# Tuning a minibinder against aminoglycoside 6'-N-acetyltransferase I

The target is aminoglycoside 6'-N-acetyltransferase I from Bacilli, an enzyme that inactivates aminoglycoside antibiotics by acetylating them. Its binding site here spans a strand and the surrounding helices and loops, mixing aromatic side chains with charged ones.

Target sequence: MEKITCTTWNNHYLDEAIQLYLDVFTKDPWNDDITYDDITSYFERLLHMNTFEGYIALSESGALLAVSVGFIRPWYKGIEYHLDSFYMASDYQGKGVGTVFLNAIKKALCQKNIPSIVLDTDMGYPAEYFYRKNGFEQSENGVTLYGSTKNPS

Starting binder, 94 residues: MKLSEEEKKKLKELSDKYPTEYFKVEVKDGKVFVKLFGVGYPKFLFVQELETLEELKDFLDLIQHLAKYRSGEEKENLQELIEYLKKLKEEKEQ

A model of the two together, with the target as the first chain:
């Protein structure tokens, strides 16, 4: 089994992380119409957060296999990693990279005294199943609400 | 657990029937992989090999989860895959 190195985000990998994002999400099933500059802007917005937090997984040869980026939520009763993206190389054939990577992230956060991860996902889709299988639960009493800023009275 | 070439072919056939935005089964170099997709925001991709009985049970559970939230032809196609996965699980548990 190839040994995978999971580490905290380093800006050295920014361009590779952007390219991996493009390689994955411009193809089926996403077929996103996005450019390198679009994804650069996304990462720059995250990187400028005071509480930016990110992780990468590398192969033995140093190839980027997986990325998770987000930020630490600042509320004093809910210091949490908000996971904003989690993606991996679509053609990697090594076993269990996604689960190994997620567990490494949990370990690193625990060592920083950040006790939980929060994320949004769609009910009834595979990502929800993946996270639930890996110990995530839906908030018992929480909801997400949407309000448009258009057409104020 | 070992899947025959015919079983791998059948898994791919049933998965390719519907739907492409949830998951995909791929066979490469004699190995079977499942790709799990998150299409909206936030973005998500996970890749898992189907090698062990536990991994087969996990895939069955996933497809059952998807079917719970679907209806009509989409649900019927997922039910076909569910029935086949149950058959495989029973056969490989022997």

The binder's third strand lies against target F86 and M88, while its second helix covers the target stretch from M123 to K133. Each round mutates the current lead, the best design so far, and is compared with it. All structures are computed, and every effect comes from comparing modelled interfaces, with nothing measured.

## Round 1: E21→M + E49→K

Binder E21, in a loop, only grazes target P29, and E49, on the third strand, only grazes target K95. How much can such marginal positions matter?

The predicted effect is negative, and the binder can no longer be placed with confidence. A lysine beside target K95 may be repelled, but without a reliable structure that is a guess. The starting design stays.

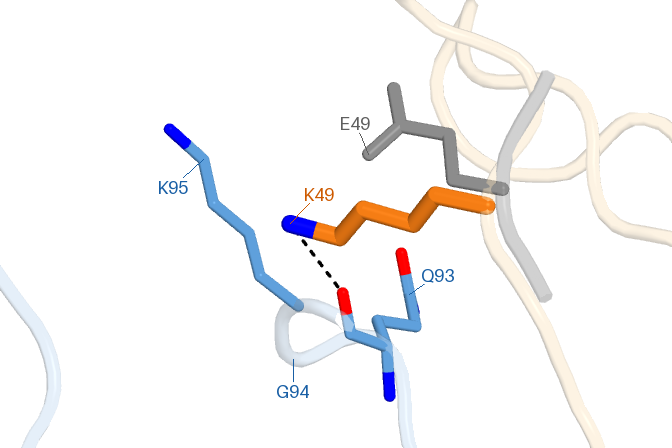
E49→K near target Q93, G94 and K95, with the old side chain in gray, the new one in orange and target residues in blue. Here and below, any dashes link polar atoms that lie close in one sampled model; the discussion ignores those that don't recur across predictions.

## Round 2: T20→M + K28→Q

Binder T20 brushes target P29 from a loop, and K28, on the first strand, rests against target Q93. What do a methionine and a neutral amide bring?

The predicted effect is neutral, so neither is kept. Binder Q28 adds a hydrogen bond to target Q93, while M20 only skims target D28 and P29. A hydrogen bond at the rim may be worth little because water offers the same.

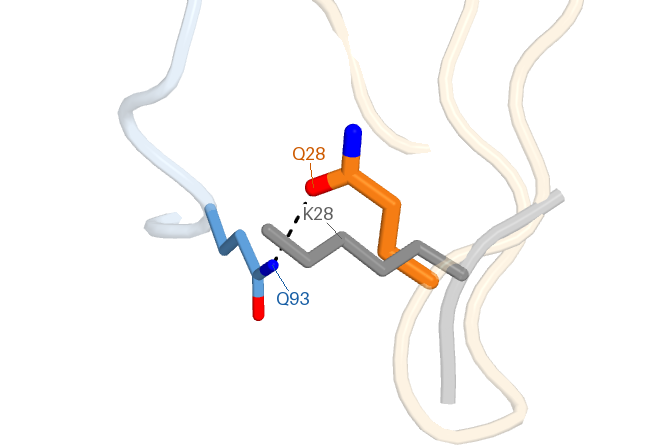
K28→Q beside target Q93.

## Round 3: F33→Y + F44→I + L45→S

Binder F33, on the second strand, touches target Q93. On the third strand, F44 sits among target F86, A127, F130 and Y131, and L45 meets target V24, W30, M88 and S90. What follows from adding a hydroxyl to the first and shrinking the others?

Here the predicted effect is negative, with no trustworthy model of the complex, and the mutations are dropped. Removing a ring from an aromatic pocket is a plausible cause, though this round cannot separate the three changes.

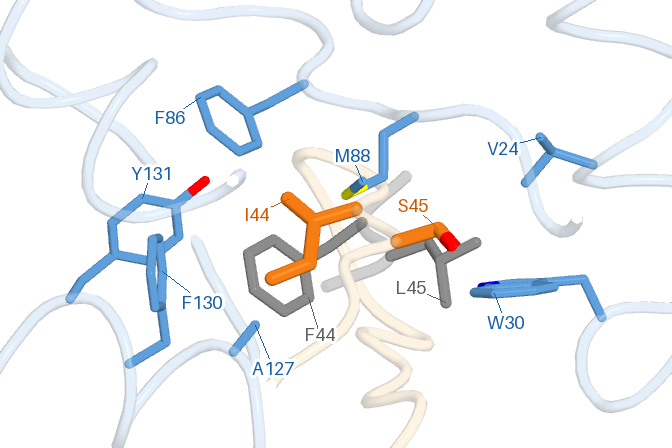
F44→I + L45→S with target V24, W30, F86, M88, A127, F130 and Y131.

## Round 4: V39→S + H65→F

Binder V39, in a loop, leans on target P29 and W30. H65, on the second helix, contacts target G124 and Y129 and hydrogen-bonds to target E128. How does it go when one position turns polar and the other nonpolar?

The predicted effect is positive, making this the current lead. Binder S39 now hydrogen-bonds to target D122 and touches target Y125. F65 gives up the hydrogen bond but lies against target G124, E128 and Y129. The hydroxyl probably suits the aspartate and the phenyl ring the helix surface, though their shares are unknown.

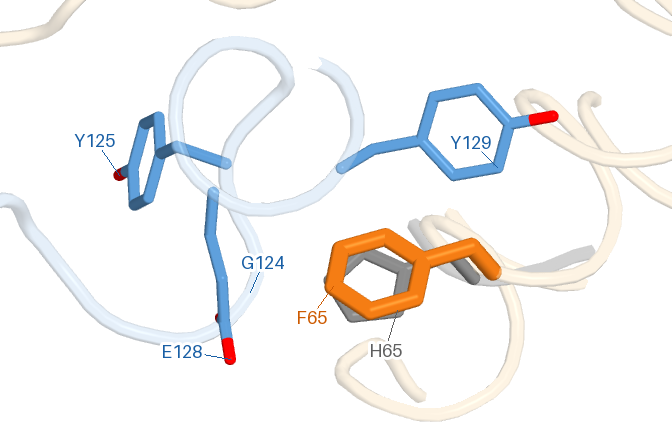
H65→F against target G124, Y125, E128 and Y129.

## Round 5: Y22→V + Y41→I + F44→V

In the binder's loops, Y22 covers target Y125 and P126, and Y41 hydrogen-bonds to target D84. F44 occupies the aromatic pocket. Can branched aliphatic side chains do the work of these rings?

The predicted effect is negative, and the lead stands. Binder V22 reaches only target P126, I41 loses the hydrogen bond, and V44 keeps target F86 and A127 but misses F130 and Y131. A new backbone hydrogen bond from binder G40 to target D122 apparently cannot offset the lost packing.

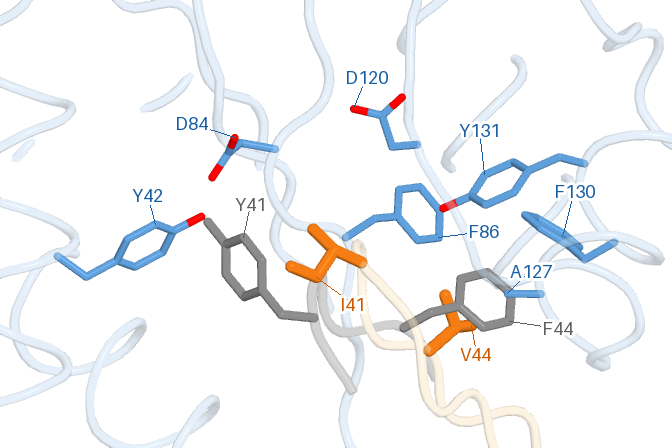
F44→V + Y41→I with target Y42, D84, F86, D120, A127, F130 and Y131.

## Round 6: F33→Y + P42→K

Binder F33 touches target Q93, and the loop residue P42 touches target D120. What happens with a tyrosine at the first and a positive charge beside the aspartate?

The predicted effect is negligible, and neither is adopted. Binder Y33 keeps the same contact, while K42 lies along target D120 and T121 without forming a salt bridge. Elsewhere, binder Y41 loses its hydrogen bond to target D84 and binder E51 its salt bridge to target K95, so gains and losses may cancel.

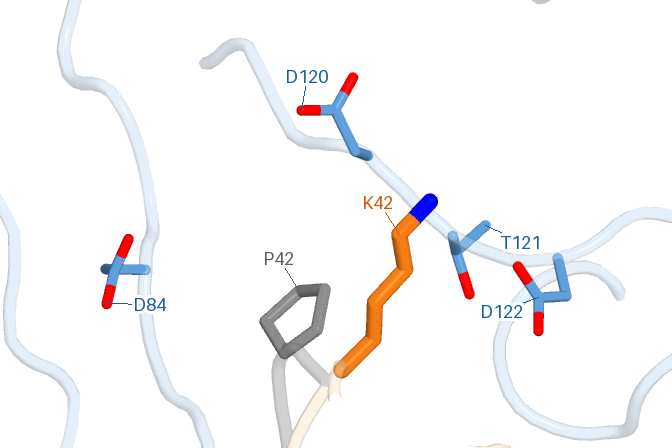
P42→K near target D84, D120, T121 and D122.

## Round 7: K43→Q + F44→L

Binder K43, just before the third strand, lies against target Y21 and F25, forms a salt bridge with target D32 and shares a backbone hydrogen bond with target F86. F44 fills the pocket next door. How do glutamine and leucine compare?

The predicted effect is negative, so both are set aside. Binder Q43 retains only target F25, and L44 touches target F86 and F130 but not A127 or Y131. Every aliphatic replacement at position 44 has now appeared in a weaker design, suggesting that the pocket prefers a ring, although none was tested alone.

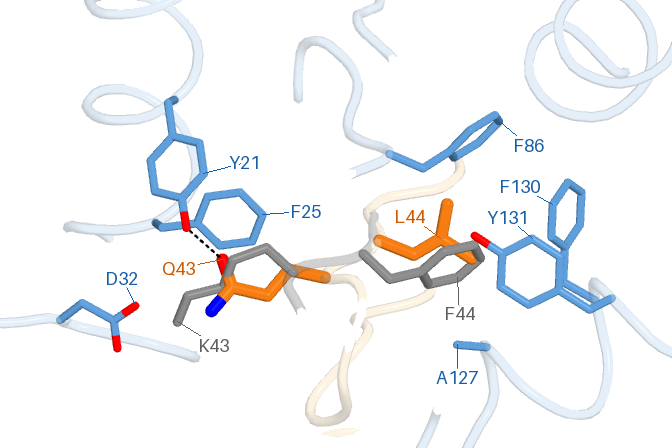
F44→L + K43→Q with target Y21, F25, D32, F86, A127, F130 and Y131.

## Round 8: F23→Y + L36→S + K43→A

Binder F23, on the first strand, has no stable contact with the target. L36, on the second, touches target P126, and K43 still pairs with target D32. What comes of adding a hydroxyl at 23 and trimming the other two?

This time the predicted effect is positive, and all three join the lead. Binder A43 loses the salt bridge but keeps target Y21, F25 and the backbone bond to F86. Y23 remains off the interface, and S36 only grazes target P126. Binder E21 gains contact with target P29 and Y125, and L45 with target Y87. Smaller side chains may let the binder settle differently, and the salt bridge looks dispensable.

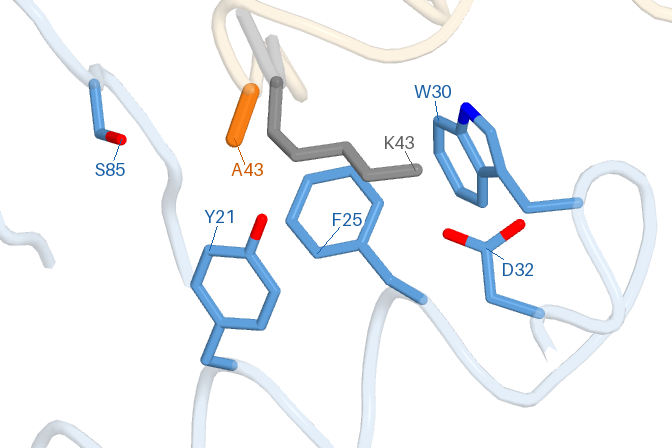
K43→A with target Y21, F25, W30, D32 and S85.

## Round 9: L45→S + F46→Y

Binder L45 contacts target V24, W30, Y87 and S90, and its backbone bonds to target F86. F46 lies against target G98 and F130. How does the third strand take two new hydroxyls?

The predicted effect is positive, and the pair is carried forward. Binder S45 keeps the backbone bond, touches target F25, W30 and Y87, and adds a hydrogen bond to the backbone of target M88. Y46 preserves its predecessor's contacts. The serine probably helps fasten strand to strand, though the tyrosine may contribute. Since L45→S also appeared in round 3, suspicion there falls more heavily on F44→I.

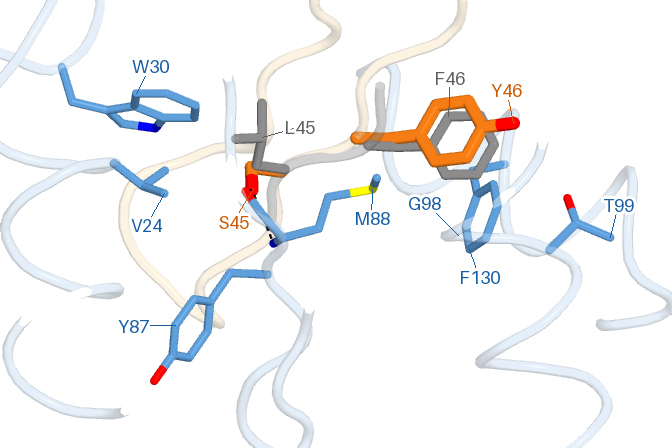
L45→S + F46→Y with target V24, W30, Y87, M88, G98, T99 and F130.

## Round 10: E21→R + K28→R

Binder E21 now hydrogen-bonds to target Y125, while K28 only brushes target D91 and Q93. With acidic target residues nearby, what do two arginines do?

The predicted effect is neutral, leaving the lead unchanged. Binder R21 trades target Y125 for contact with W30 and a salt bridge to D32. R28 touches target D91 and bonds to the backbone of target S90. The cost of ordering long, well-hydrated side chains may consume what these contacts earn.

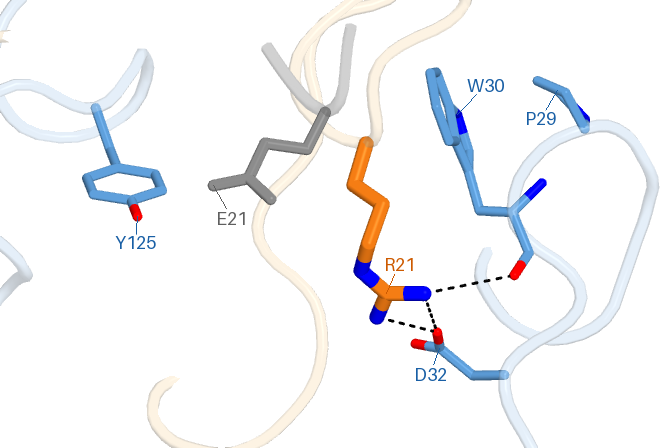
E21→R with target P29, W30, D32 and Y125.

## Round 11: Y41→F + A43→T

Binder Y41 touches and hydrogen-bonds to target D84, and A43 sits against target Y21 and F25. What if one loses a hydroxyl and the other gains one?

The predicted effect is about nil, and the pair is not kept. Binder F41 still touches target D84, without the bond. T43 hydrogen-bonds to target Y21, reaches target S85 and Y87, and preserves the backbone link to F86. One hydrogen bond may simply replace another.

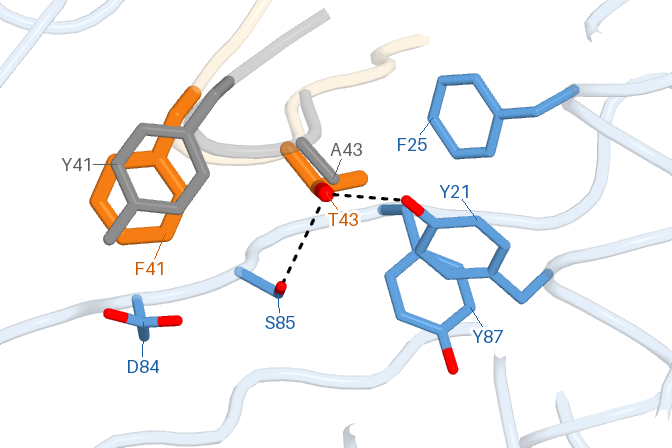
A43→T + Y41→F with target Y21, F25, D84, S85 and Y87.

## Round 12: V47→A + E51→K

Binder V47, on the third strand, touches target S90. E51, in the following loop, forms a salt bridge with target K95. How does the interface respond to a smaller residue and a reversed charge?

The predicted effect is negative, and the lead holds. Binder A47 still reaches target S90, but K51 leaves target K95 and only skims Q93. Replacing attraction with like charges is the likelier cause, despite a new salt bridge between binder K28 and target D91.

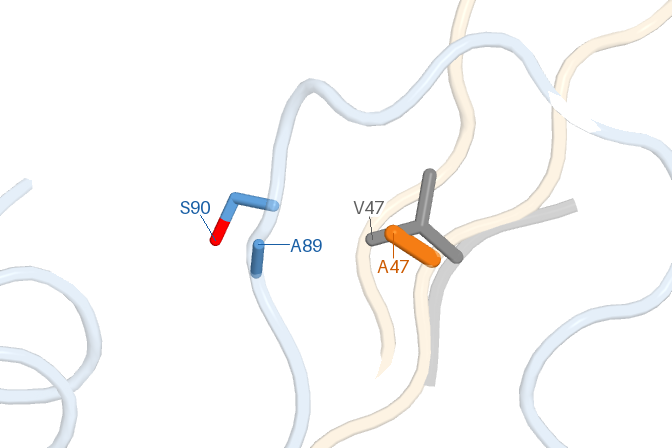
V47→A beside target A89 and S90.

## Round 13: Y46→G + Y69→K

Binder Y46 lies against target G98 and F130, and Y69, on the second helix, covers target M123 and G124. How much depends on these tyrosines?

The predicted effect is strongly negative, so both tyrosines stay. Binder G46 only grazes target M88, K69 keeps only target G124, and S45 loses target Y87. Glycine probably leaves a cavity and loosens the strand, although the lost ring at 69 may share the blame.

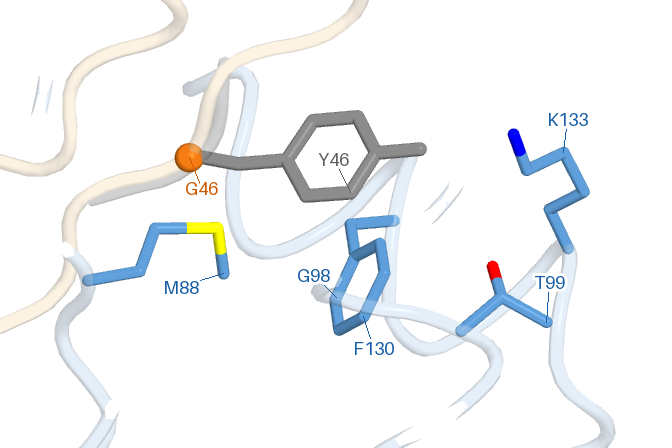
Y46→G with target M88, G98, T99, F130 and K133.

## Round 14: E49→N + F65→D

Binder E49 brushes target Q93 and K95, while F65 rests on target G124, E128 and Y129. What do two small polar residues make of these spots?

The predicted effect is negative, and both are discarded. Binder N49 gains a hydrogen bond to the backbone of target Q93, but D65 touches only target Y129, and binder D58 loses its bond to that residue. Aspartate likely fits poorly because it covers less surface and brings negative charge near target E128.

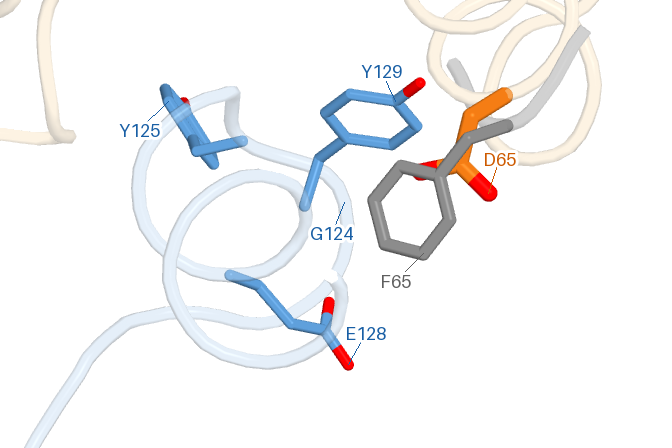
F65→D with target G124, Y125, E128 and Y129.

## Round 15: T20→R + E49→V + N77→E

Binder T20 skims target P29, E49 skims target Q93 and K95, and N77, on the third helix, has no stable target contact. Do changes this peripheral register?

They do: the predicted effect is positive, and all three enter the lead. Binder V49 packs against target K95, perhaps using the lysine's nonpolar stem, and valine also suits a strand. R20 still only grazes target P29, and E77 stays off the interface. Binder K24 gains contact with target D28, and binder E21 shifts from target Y125 to W30. The contacts do not single out a cause.

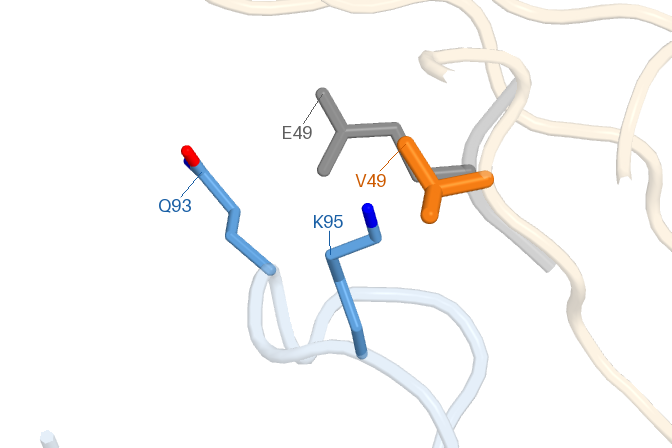
E49→V beside target Q93 and K95.

## The resulting design

The round 15 design is the best overall, carrying the mutations of rounds 4, 8, 9 and 15. Its modelled interface is confident, and the predicted effect relative to the start is strongly positive.

Final sequence: MKLSEEEKKKLKELSDKYPREYYKVEVKDGKVFVKSFGSGYPAFSYVQVLETLEELKDFLDLIQFLAKYRSGEEKEELQELIEYLKKLKEEKEQ

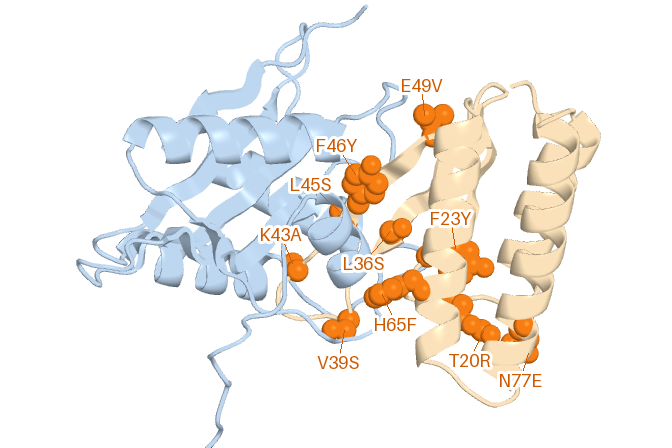
The whole final complex, with the target in pale blue, the binder in pale orange and side chains that differ from the start as orange spheres.

## What this target wants from a binder

Because every round combines mutations, preferences at single positions are inferences. The predictions favor a binder strand that pairs with the backbone of target F86 and carries two aromatic anchors: phenylalanine at 44, among target F86, A127, F130 and Y131, and tyrosine or phenylalanine at 46, against target G98 and F130. Small residues suit the neighboring positions, with alanine or threonine at 43 and serine at 45.

Across target M123 to Y129, the predictions favor rings at binder positions 22, 65 and 69, with serine at 39 bonding to target D122. Around target K95, they favor valine at binder position 49 and glutamate at 51.

They disfavor shrinking the aromatic anchors, placing aspartate at 65 near target E128, and putting lysine at 49 or 51 near target K95. Extra polar contacts at the rim, as from binder positions 21 and 28, bring little predicted gain in binding.